# Designing a nanobody against a Variovorax DUF4242 protein

The target is a DUF4242 domain-containing protein from an unclassified Variovorax, possibly one domain of it: MPRYLVERTFPEGLEIPVTDVGARACGMVIANNAKRGVTWVHSYVSKDHRKSFCVYDSPNPEAIRETAGDNSLPVDTITEVTVLDPYFYRA

The starting binder is a 117-residue nanobody: QVQLVESGGGLVQSGDSLRLSCTASGRDSRIFLMGWYRQAPGKRRELVADIDNRGSAKYADSVKGRFTISRDNTKDTVYLQMNSLKPEDTAVYYCNAYILAKEKDYWGKGTQVTVSS

This is the structural model for those sequences.
Amino acid sequence: MPRYLVERTFPEGLEIPVTDVGARACGMVIANNAKRGVTWVHSYVSKDHRKSFCVYDSPNPEAIRETAGDNSLPVDTITEVTVLDPYFYRA
Amino acid sequence: QVQLVESGGGLVQSGDSLRLSCTASGRDSRIFLMGWYRQAPGKRRELVADIDNRGSAKYADSVKGRFTISRDNTKDTVYLQMNSLKPEDTAVYYCNAYILAKEKDYWGKGTQVTVSS
Repeated sequence: MPRYLVERTFPEGLEIPVTDVGARACGMVIANNAKRGVTWVHSYVSKDHRKSFCVYDSPNPEAIRETAGDNSLPVDTITEVTVLDPYFYRA
Repeated sequence: QVQLVESGGGLVQSGDSLRLSCTASGRDSRIFLMGWYRQAPGKRRELVADIDNRGSAKYADSVKGRFTISRDNTKDTVYLQMNSLKPEDTAVYYCNAYILAKEKDYWGKGTQVTVSS
């Protein structure tokens, strides 16, 4: 399954509350993504909370753009990526 | 800023129905999730029902089959139809809206629902 890095910009910033509402919304996002074969791996958020860097496994970038529409999320770029992990290089 | 205005609360008898509504105003941001929470005196606030922008709903077990949530995205309004009300449903009902693109929720001031036996 190809892996993608998705960059998003939030001009007003993300608050990122760890609340019951946030957890409920996260579950709905995961379900919406799964309907299109898109699996969320994890995300990074910039210190100023204005950019996110989301990692997905997806059949193609079009599925990612469709899930962004489903979830009303912006998309700046979608870049196909592979993983480099220091563990791969242990002697 | 998103502002939420609830309406439809009141005093009713056991077995009656009420319909709550909540309208969001004040911003262009799309609201991902809207819902209703309730809090009785001395109790924790609990989810009653919520519904996402695509119409997918979830209900607390205690209200399944009696309450129905619906949403009009063109008016940014969520409705809660409460049938077969019980005294245990007595609480302040709070509207909640969650904007995924801000990862932020907003709360109404609440509306009292009182169900007498």

The site has a helical face, including target Val21, Arg24, Ala25, Met28, Val29, Asp70 and Asn71. Beside it lie loops carrying target Phe10 to Thr19 and Ser72 to Pro74. Nanobody numbering is sequential along the chain.

Every structure and every verdict on binding here comes from computation, not measurement. Each candidate is made by editing the template, the best design so far, and is compared with it.

## The CDRs and the helical face

Take three binder edits together: Leu33 to Val in CDR1, Ala57 to Gln in CDR2 and Leu100 to Phe in CDR3. Leu33 rests on target Ala25 and Met28, Ala57 has no steady partner, and Leu100 meets target Val29, Asn71 and Leu73. Would this set be expected to raise or lower binding?

Prediction: Lower it, most likely. No reliable pose emerges. Reshaping both leucines may spoil the fit, but no single edit can be blamed.

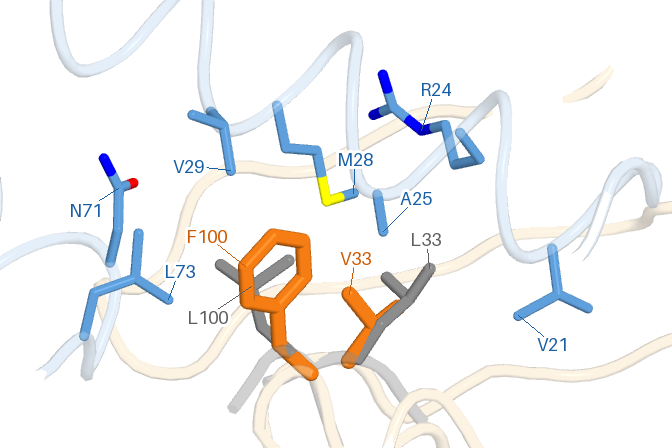
Leu100 to Phe and Leu33 to Val near target Ala25, Met28, Val29 and Leu73, with old side chains gray, new ones orange and target residues blue. Dashes in these pictures mark polar contacts in a single prediction; the text counts only contacts that most of the models share.

Binder Arg30 in CDR1 only grazes target Ser72. Does Arg30 to His weaken or strengthen the modelled association?

Prediction: Does neither. The histidine settles against Ser72, while binder Asp50 stops packing on target Arg24. This peripheral position seems to tolerate either side chain, and the template stays.

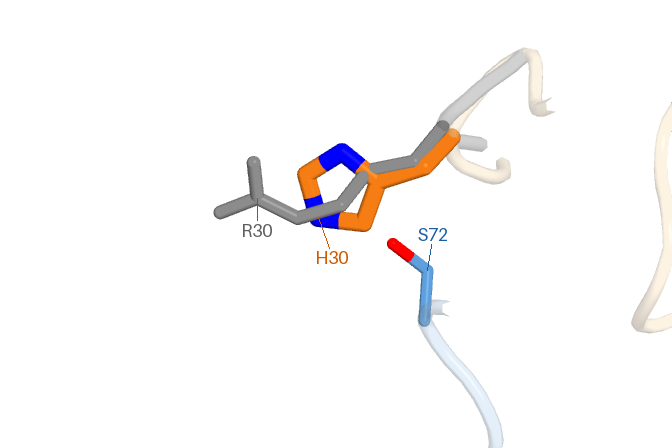
Arg30 to His beside target Ser72.

Binder Tyr98 in CDR3 lies across target Val21, Gly22 and Ala25. Is the predicted effect of Tyr98 to Leu on affinity positive, negative or null?

Prediction: Negative. The complex can no longer be modelled with confidence. Glycine and alanine leave a shallow surface that a flat ring probably covers better than a branched chain.

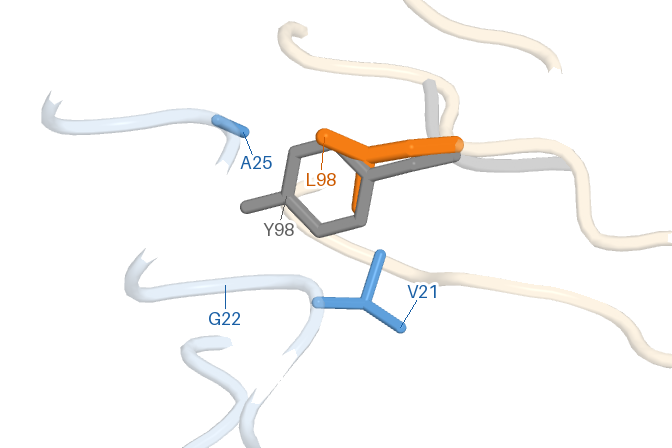
Tyr98 to Leu over target Val21, Gly22 and Ala25.

## CDR2 and the rim around target Arg24 and Asp70

Binder Ser56 just brushes target Met28. Does Ser56 to Leu make a better or a worse binder in the model?

Prediction: Neither; it stays comparable. Leucine now leans on Met28, but binder Asp50 again loses its packing on target Arg24. An added hydrophobic contact need not be a net gain, and the edit is dropped.

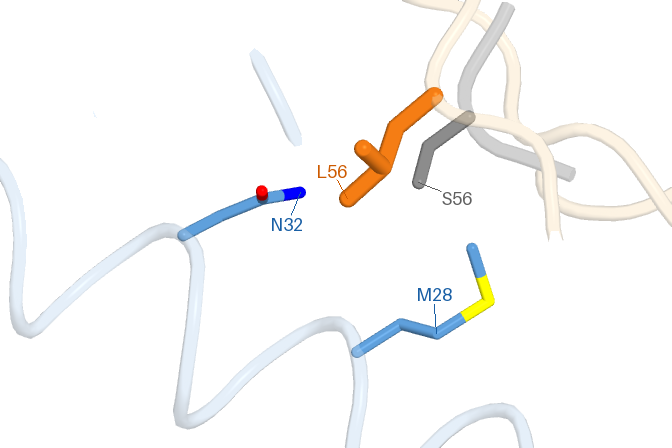
Ser56 to Leu near target Met28 and Asn32.

Consider Asn53 to Arg, Arg54 to Leu and Lys58 to Asp. Binder Asn53 hydrogen-bonds to target Ser72 and the Asp70 backbone. Arg54 forms a salt bridge with target Asp70 but sits near target Arg36, and Lys58 lies against target Arg24. Relative to the template, should we expect binding to rise or fall?

Prediction: Rise, and by a large margin. All three edits enter the template. Arg53 keeps the hydrogen bonds, Leu54 packs against target Asn32 and Asp70, and Asp58 forms a salt bridge with target Arg24. Binder Leu47 also reaches that arginine, and binder Asp52 trades its contact with target Met28 for a hydrogen bond to Asn32. Relief of like-charge repulsion at 54 and 58 is a plausible cause, though the edits are not tested separately.

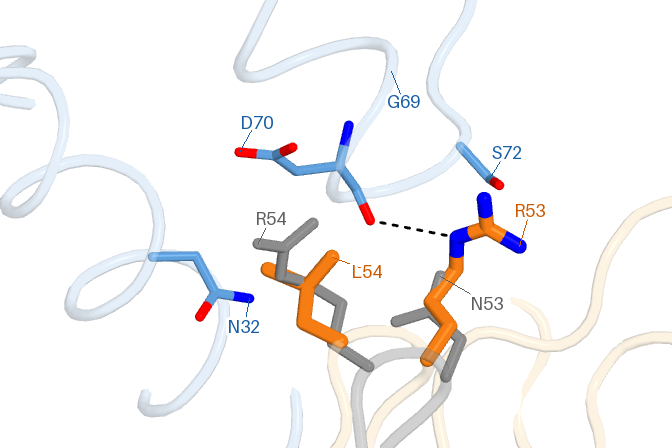
Arg54 to Leu and Asn53 to Arg near target Asn32, Asp70 and Ser72.

## The helical face and the loop at target Phe10

Binder Leu33 sits on target Ala25 and Met28. Does Leu33 to Phe weaken or strengthen the computed association?

Prediction: Weakens it greatly. The ring extends to target Val21, but binder Asp52 loses its hydrogen bond to target Asn32, and binder Arg53 its bond to the target Asp70 backbone. The extra bulk may disturb how the binder seats on the helix.

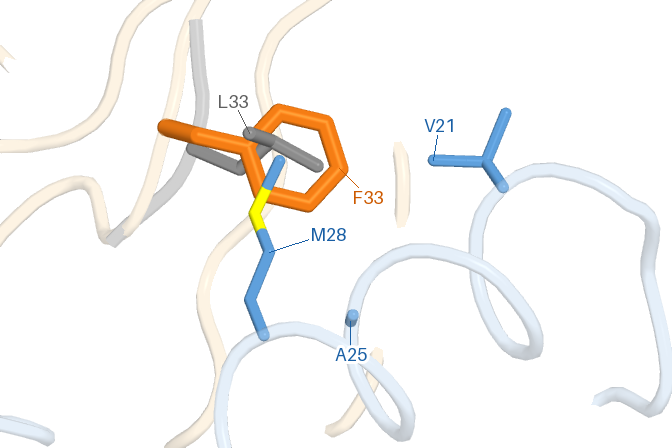
Leu33 to Phe against target Val21, Ala25 and Met28.

Now take Phe32 to Leu, Arg53 to Lys and Asn96 to His. Binder Phe32 covers target Ala25, Met28, Val29 and Asn71; Arg53 bonds to target Asp70 and Ser72; Asn96 touches target Val21. Is the expected effect on affinity positive, negative or null?

Prediction: Strongly negative, with no dependable pose. Losing the broad ring at 32 is a reasonable suspect, but the other edits may contribute.

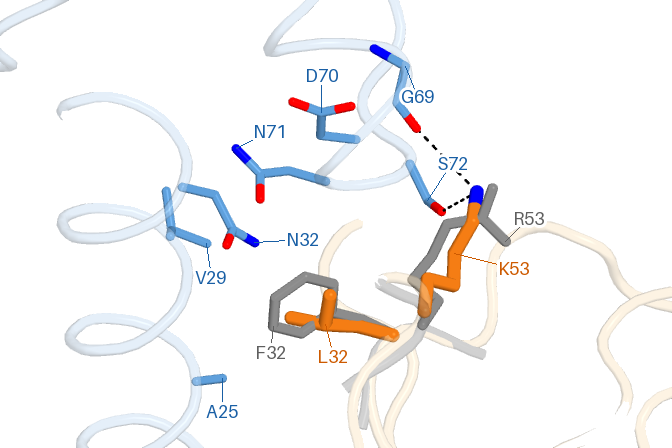
Phe32 to Leu and Arg53 to Lys near target Ala25, Val29, Asp70, Asn71 and Ser72.

Binder Ala101 in CDR3 touches target Phe10. Would you expect Ala101 to Leu to give a better or a worse binder?

Prediction: A far worse binder. Leucine adds contact with target Leu14 and takes over the backbone hydrogen bond to target Glu15 from binder Lys102. Binder Glu103 leaves Leu14 and comes close to the like-charged Glu15. The larger side chain apparently pushes CDR3 out of register.

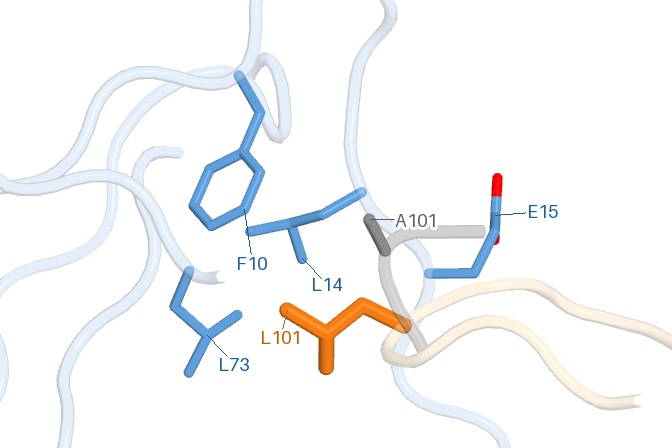
Ala101 to Leu near target Phe10, Leu14 and Glu15, with the old binder laid onto the new pose.

Binder Asp52 hydrogen-bonds to target Asn32, and Ala101 still rests on target Phe10. Would Asp52 to Tyr with Ala101 to Tyr be expected to raise or lower binding?

Prediction: Lower it sharply. The model finds no convincing pose. Crowding at 101 would agree with the leucine result, although the tyrosine at 52 cannot be judged on its own.

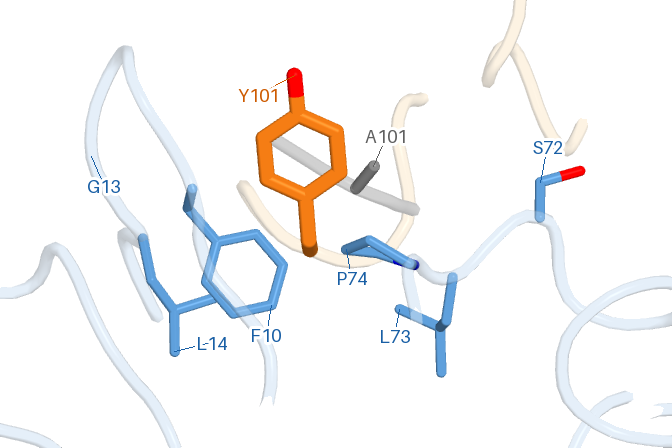
Ala101 to Tyr near target Phe10, Leu14 and Leu73.

## The edges of the site

Binder Asp28 in CDR1 has no lasting contact with the target. Does Asp28 to His weaken or strengthen the predicted association?

Prediction: Does neither, so the template stays. Histidine finds no steady partner either. Binder Arg53 loses its bond to the target Asp70 backbone, which suggests that this bond matters little.

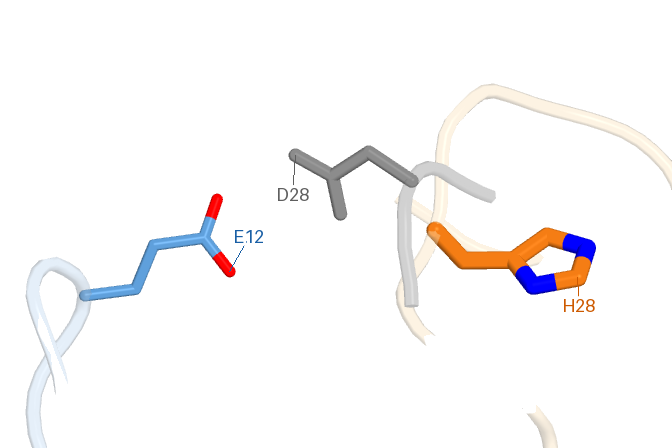
Asp28 to His, shown with target Glu12.

Binder Asp52 bonds to target Asn32, while binder Glu103 lies on target Leu14. Is the computed effect of Asp52 to Met with Glu103 to Met positive, negative or null?

Prediction: Positive, and both edits are carried forward. Met52 packs on target Met28 and Asn32, and Met103 stays on Leu14. Some contacts lapse, including binder Leu33 with target Ala25 and binder Leu54 with Asn32. Flexible nonpolar chains probably suit these partly hydrophobic surfaces better than carboxylates, which are costly to strip of water. Either edit, or both, could be responsible.

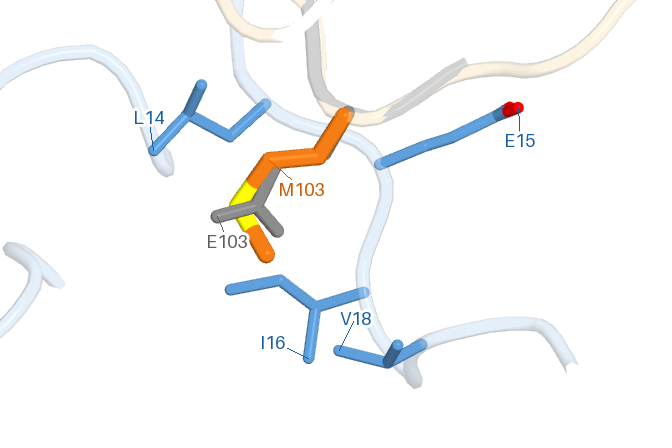
Glu103 to Met beside target Leu14, Glu15, Ile16 and Val18.

## The helices and their flanking loops

Binder Phe32 spans target Ala25, Met28, Val29 and Asn71, and binder Leu100 meets Val29, Asn71 and Leu73. Do Phe32 to Leu and Leu100 to Ile make the modelled binder better or worse?

Prediction: Much worse. Leu32 retains only target Asn71, and Ile100 shifts to target Ser72 and Leu73. Neither now covers target Val29, so the pair probably leaves a gap in the hydrophobic core of the interface.

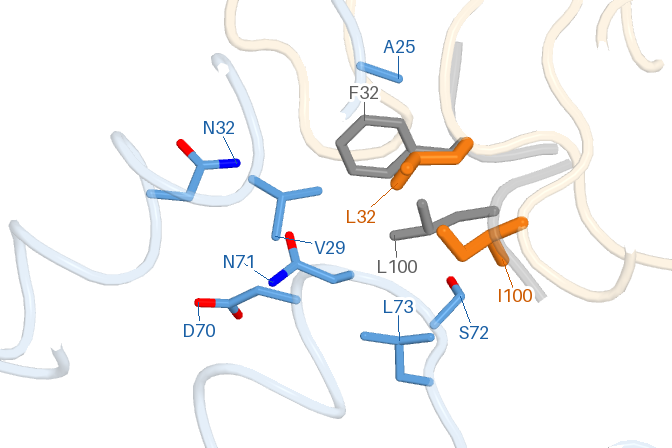
Leu100 to Ile and Phe32 to Leu around target Ala25, Val29, Asn71 and Leu73.

Binder Asn96 touches target Val21. Binder Lys102 makes a salt bridge with target Glu12 and a backbone hydrogen bond with target Glu15. Should Asn96 to Ser with Lys102 to Pro raise or lower predicted binding?

Prediction: Lower it, by a lot. Serine has no steady contact, and proline keeps the backbone bond but cannot form the salt bridge. Binder Arg27 pairs with target Glu12 instead, apparently without making up for these losses.

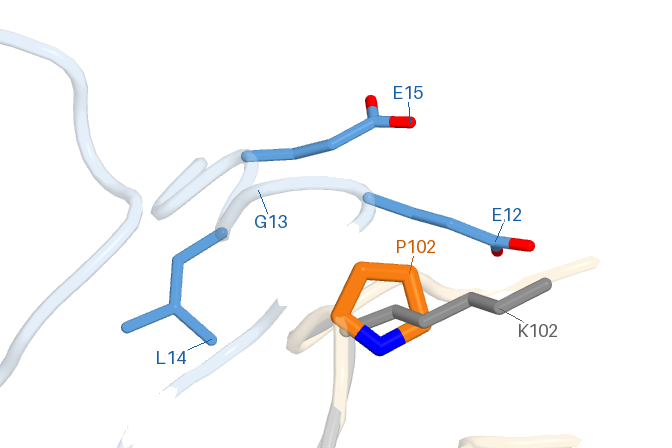
Lys102 to Pro along target Glu12, Gly13, Leu14 and Glu15.

Consider Leu33 to Phe, Asp50 to Val and Arg53 to Asn. Binder Leu33 contacts target Met28, Asp50 now forms a salt bridge with target Arg24, and Arg53 only skims target Ser72. Does this candidate weaken or strengthen the modelled association?

Prediction: Weakens it greatly. Phe33 spreads over target Val21, Arg24, Ala25 and Met28, Val50 meets Arg24 and Met28, and Asn53 makes only glancing contact. Binder Asp58 also loses its salt bridge, leaving target Arg24 without its acidic partners. That may hurt, though Phe33 has already fared badly alone.

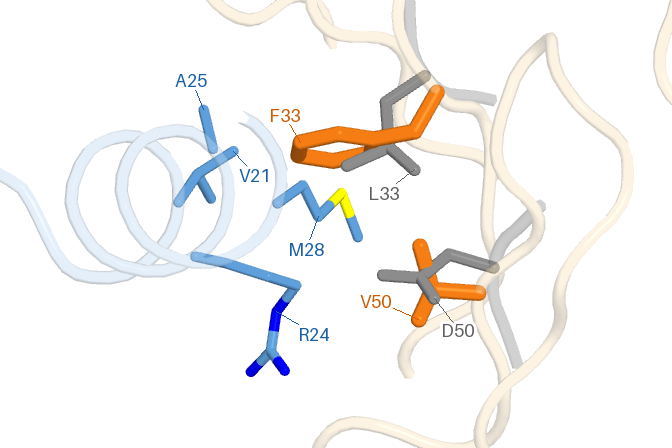
Leu33 to Phe and Asp50 to Val against target Val21, Arg24, Ala25 and Met28.

Take Phe32 to Tyr, Asp50 to Asn and Lys104 to Gln. Binder Phe32 sits on the patch around target Val29, Asp50 pairs with target Arg24, and Lys104 lies against target Glu15. Is the expected effect on affinity positive, negative or null?

Prediction: Strongly negative, and no pose can be trusted. The edits look conservative, yet they add a hydroxyl at a largely nonpolar patch and remove charges that complement the target. Their shares of the loss are unknown.

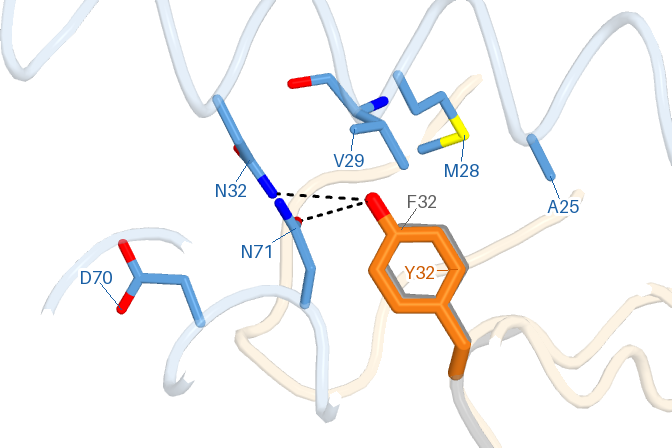
Phe32 to Tyr among target Ala25, Met28, Val29 and Asn71.

Binder Leu54 rests on target Asp70, and binder Leu100 on target Val29, Asn71 and Leu73. Would you expect Leu54 to Asn with Leu100 to Met to yield a better or a worse binder?

Prediction: A worse binder. Asn54 has no steady partner, while Met100 keeps target Val29 and Leu73 but exchanges Asn71 for Ser72. Lost packing at 54 or an altered fit at 100 could explain the decline.

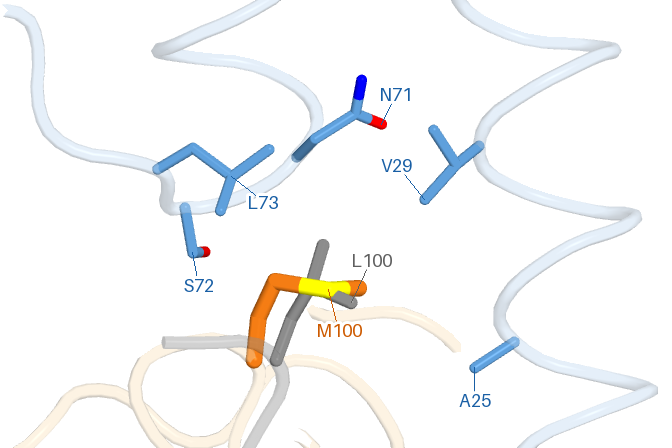
Leu100 to Met near target Val29, Asn71, Ser72 and Leu73.

## CDR3 and the surface around target Val21

Binder Tyr98 covers target Val21, Gly22 and Ala25, and binder Ala101 touches target Phe10. Would Tyr98 to Gln with Ala101 to Phe be expected to raise or lower binding?

Prediction: Lower it steeply. No reliable pose is found. Losing the ring at 98 and adding bulk at 101 each echo an earlier setback, so both may contribute.

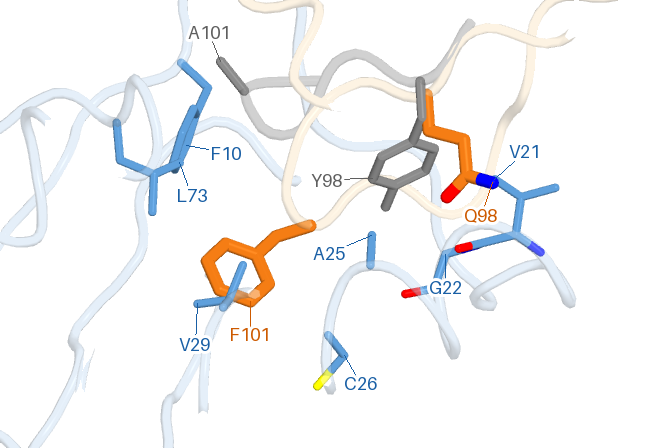
Ala101 to Phe and Tyr98 to Gln near target Phe10, Val21, Gly22 and Ala25, with the candidate laid onto the template's pose.

Binder Asn96 lies against target Val21. Does Asn96 to Leu weaken or strengthen the computed association?

Prediction: Strengthens it, and the edit joins the template. Leucine touches the same valine, with no contacts gained or lost elsewhere. It is close to asparagine in size, so the benefit probably comes from replacing a polar amide with hydrocarbon against a nonpolar partner.

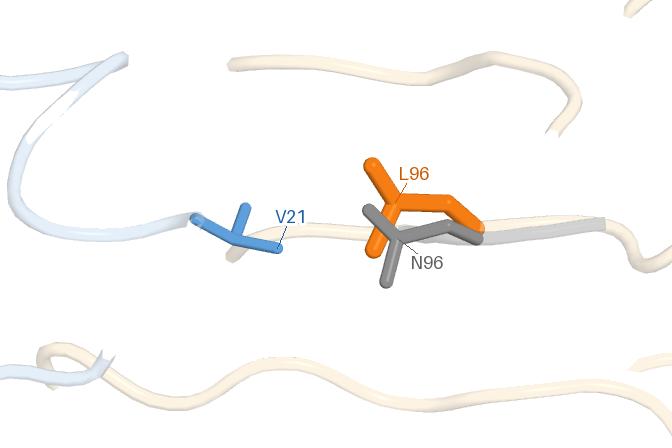
Asn96 to Leu against target Val21.

Binder Asp28 now sits near the like-charged target Glu12, and Tyr98 still covers target Val21, Gly22 and Ala25. Is the predicted effect of Asp28 to Glu with Tyr98 to Lys positive, negative or null?

Prediction: Strongly negative, with no credible pose. Position 28 has tolerated histidine, whereas every replacement of Tyr98 has accompanied a decline. The likelier cause is a charged chain replacing the ring on a nonpolar surface.

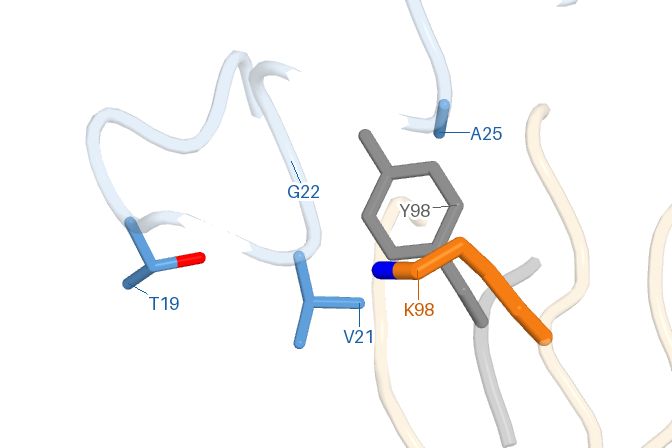
Tyr98 to Lys near target Thr19, Val21, Gly22 and Ala25.

## What this target wants

The best design carries Asp52 to Met, Asn53 to Arg, Arg54 to Leu, Lys58 to Asp, Asn96 to Leu and Glu103 to Met. It is predicted to bind far better than the start, with a confidently modelled interface: QVQLVESGGGLVQSGDSLRLSCTASGRDSRIFLMGWYRQAPGKRRELVADIMRLGSADYADSVKGRFTISRDNTKDTVYLQMNSLKPEDTAVYYCLAYILAKMKDYWGKGTQVTVSS

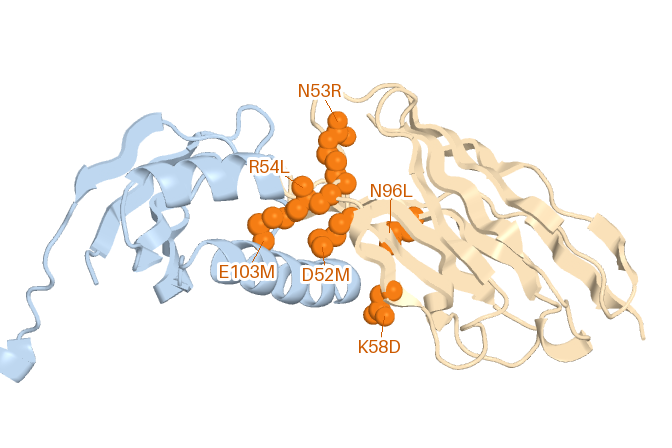
The whole final complex, with the target pale blue, the binder pale orange and side chains that differ from the start as orange spheres.

On the helical face, the predictions favor close nonpolar packing: binder Tyr98 over target Gly22 and Ala25, Leu96 on target Val21, Leu33 on target Met28, and Phe32 and Leu100 around target Val29. Single edits support the choices at 33, 96 and 98, while the case for 32 and 100 rests on combined edits.

At the rim, also on combined evidence, they favor complementary charge: binder Asp50 and Asp58 toward target Arg24, and Lys102 and Lys104 toward target Glu12 and Glu15. Nonpolar chains suit binder positions 52, 54 and 103, the last resting on target Leu14, Ile16 and Val18. Binder positions 28, 30 and 56 accept the changes tried singly, with little effect.

The predictions argue against enlarging binder Leu33 or Ala101, removing the ring of Tyr98, or placing positive charge beside the target's arginines. They favor side chains that match the space and polarity of each patch, even over larger ones that touch more of the target.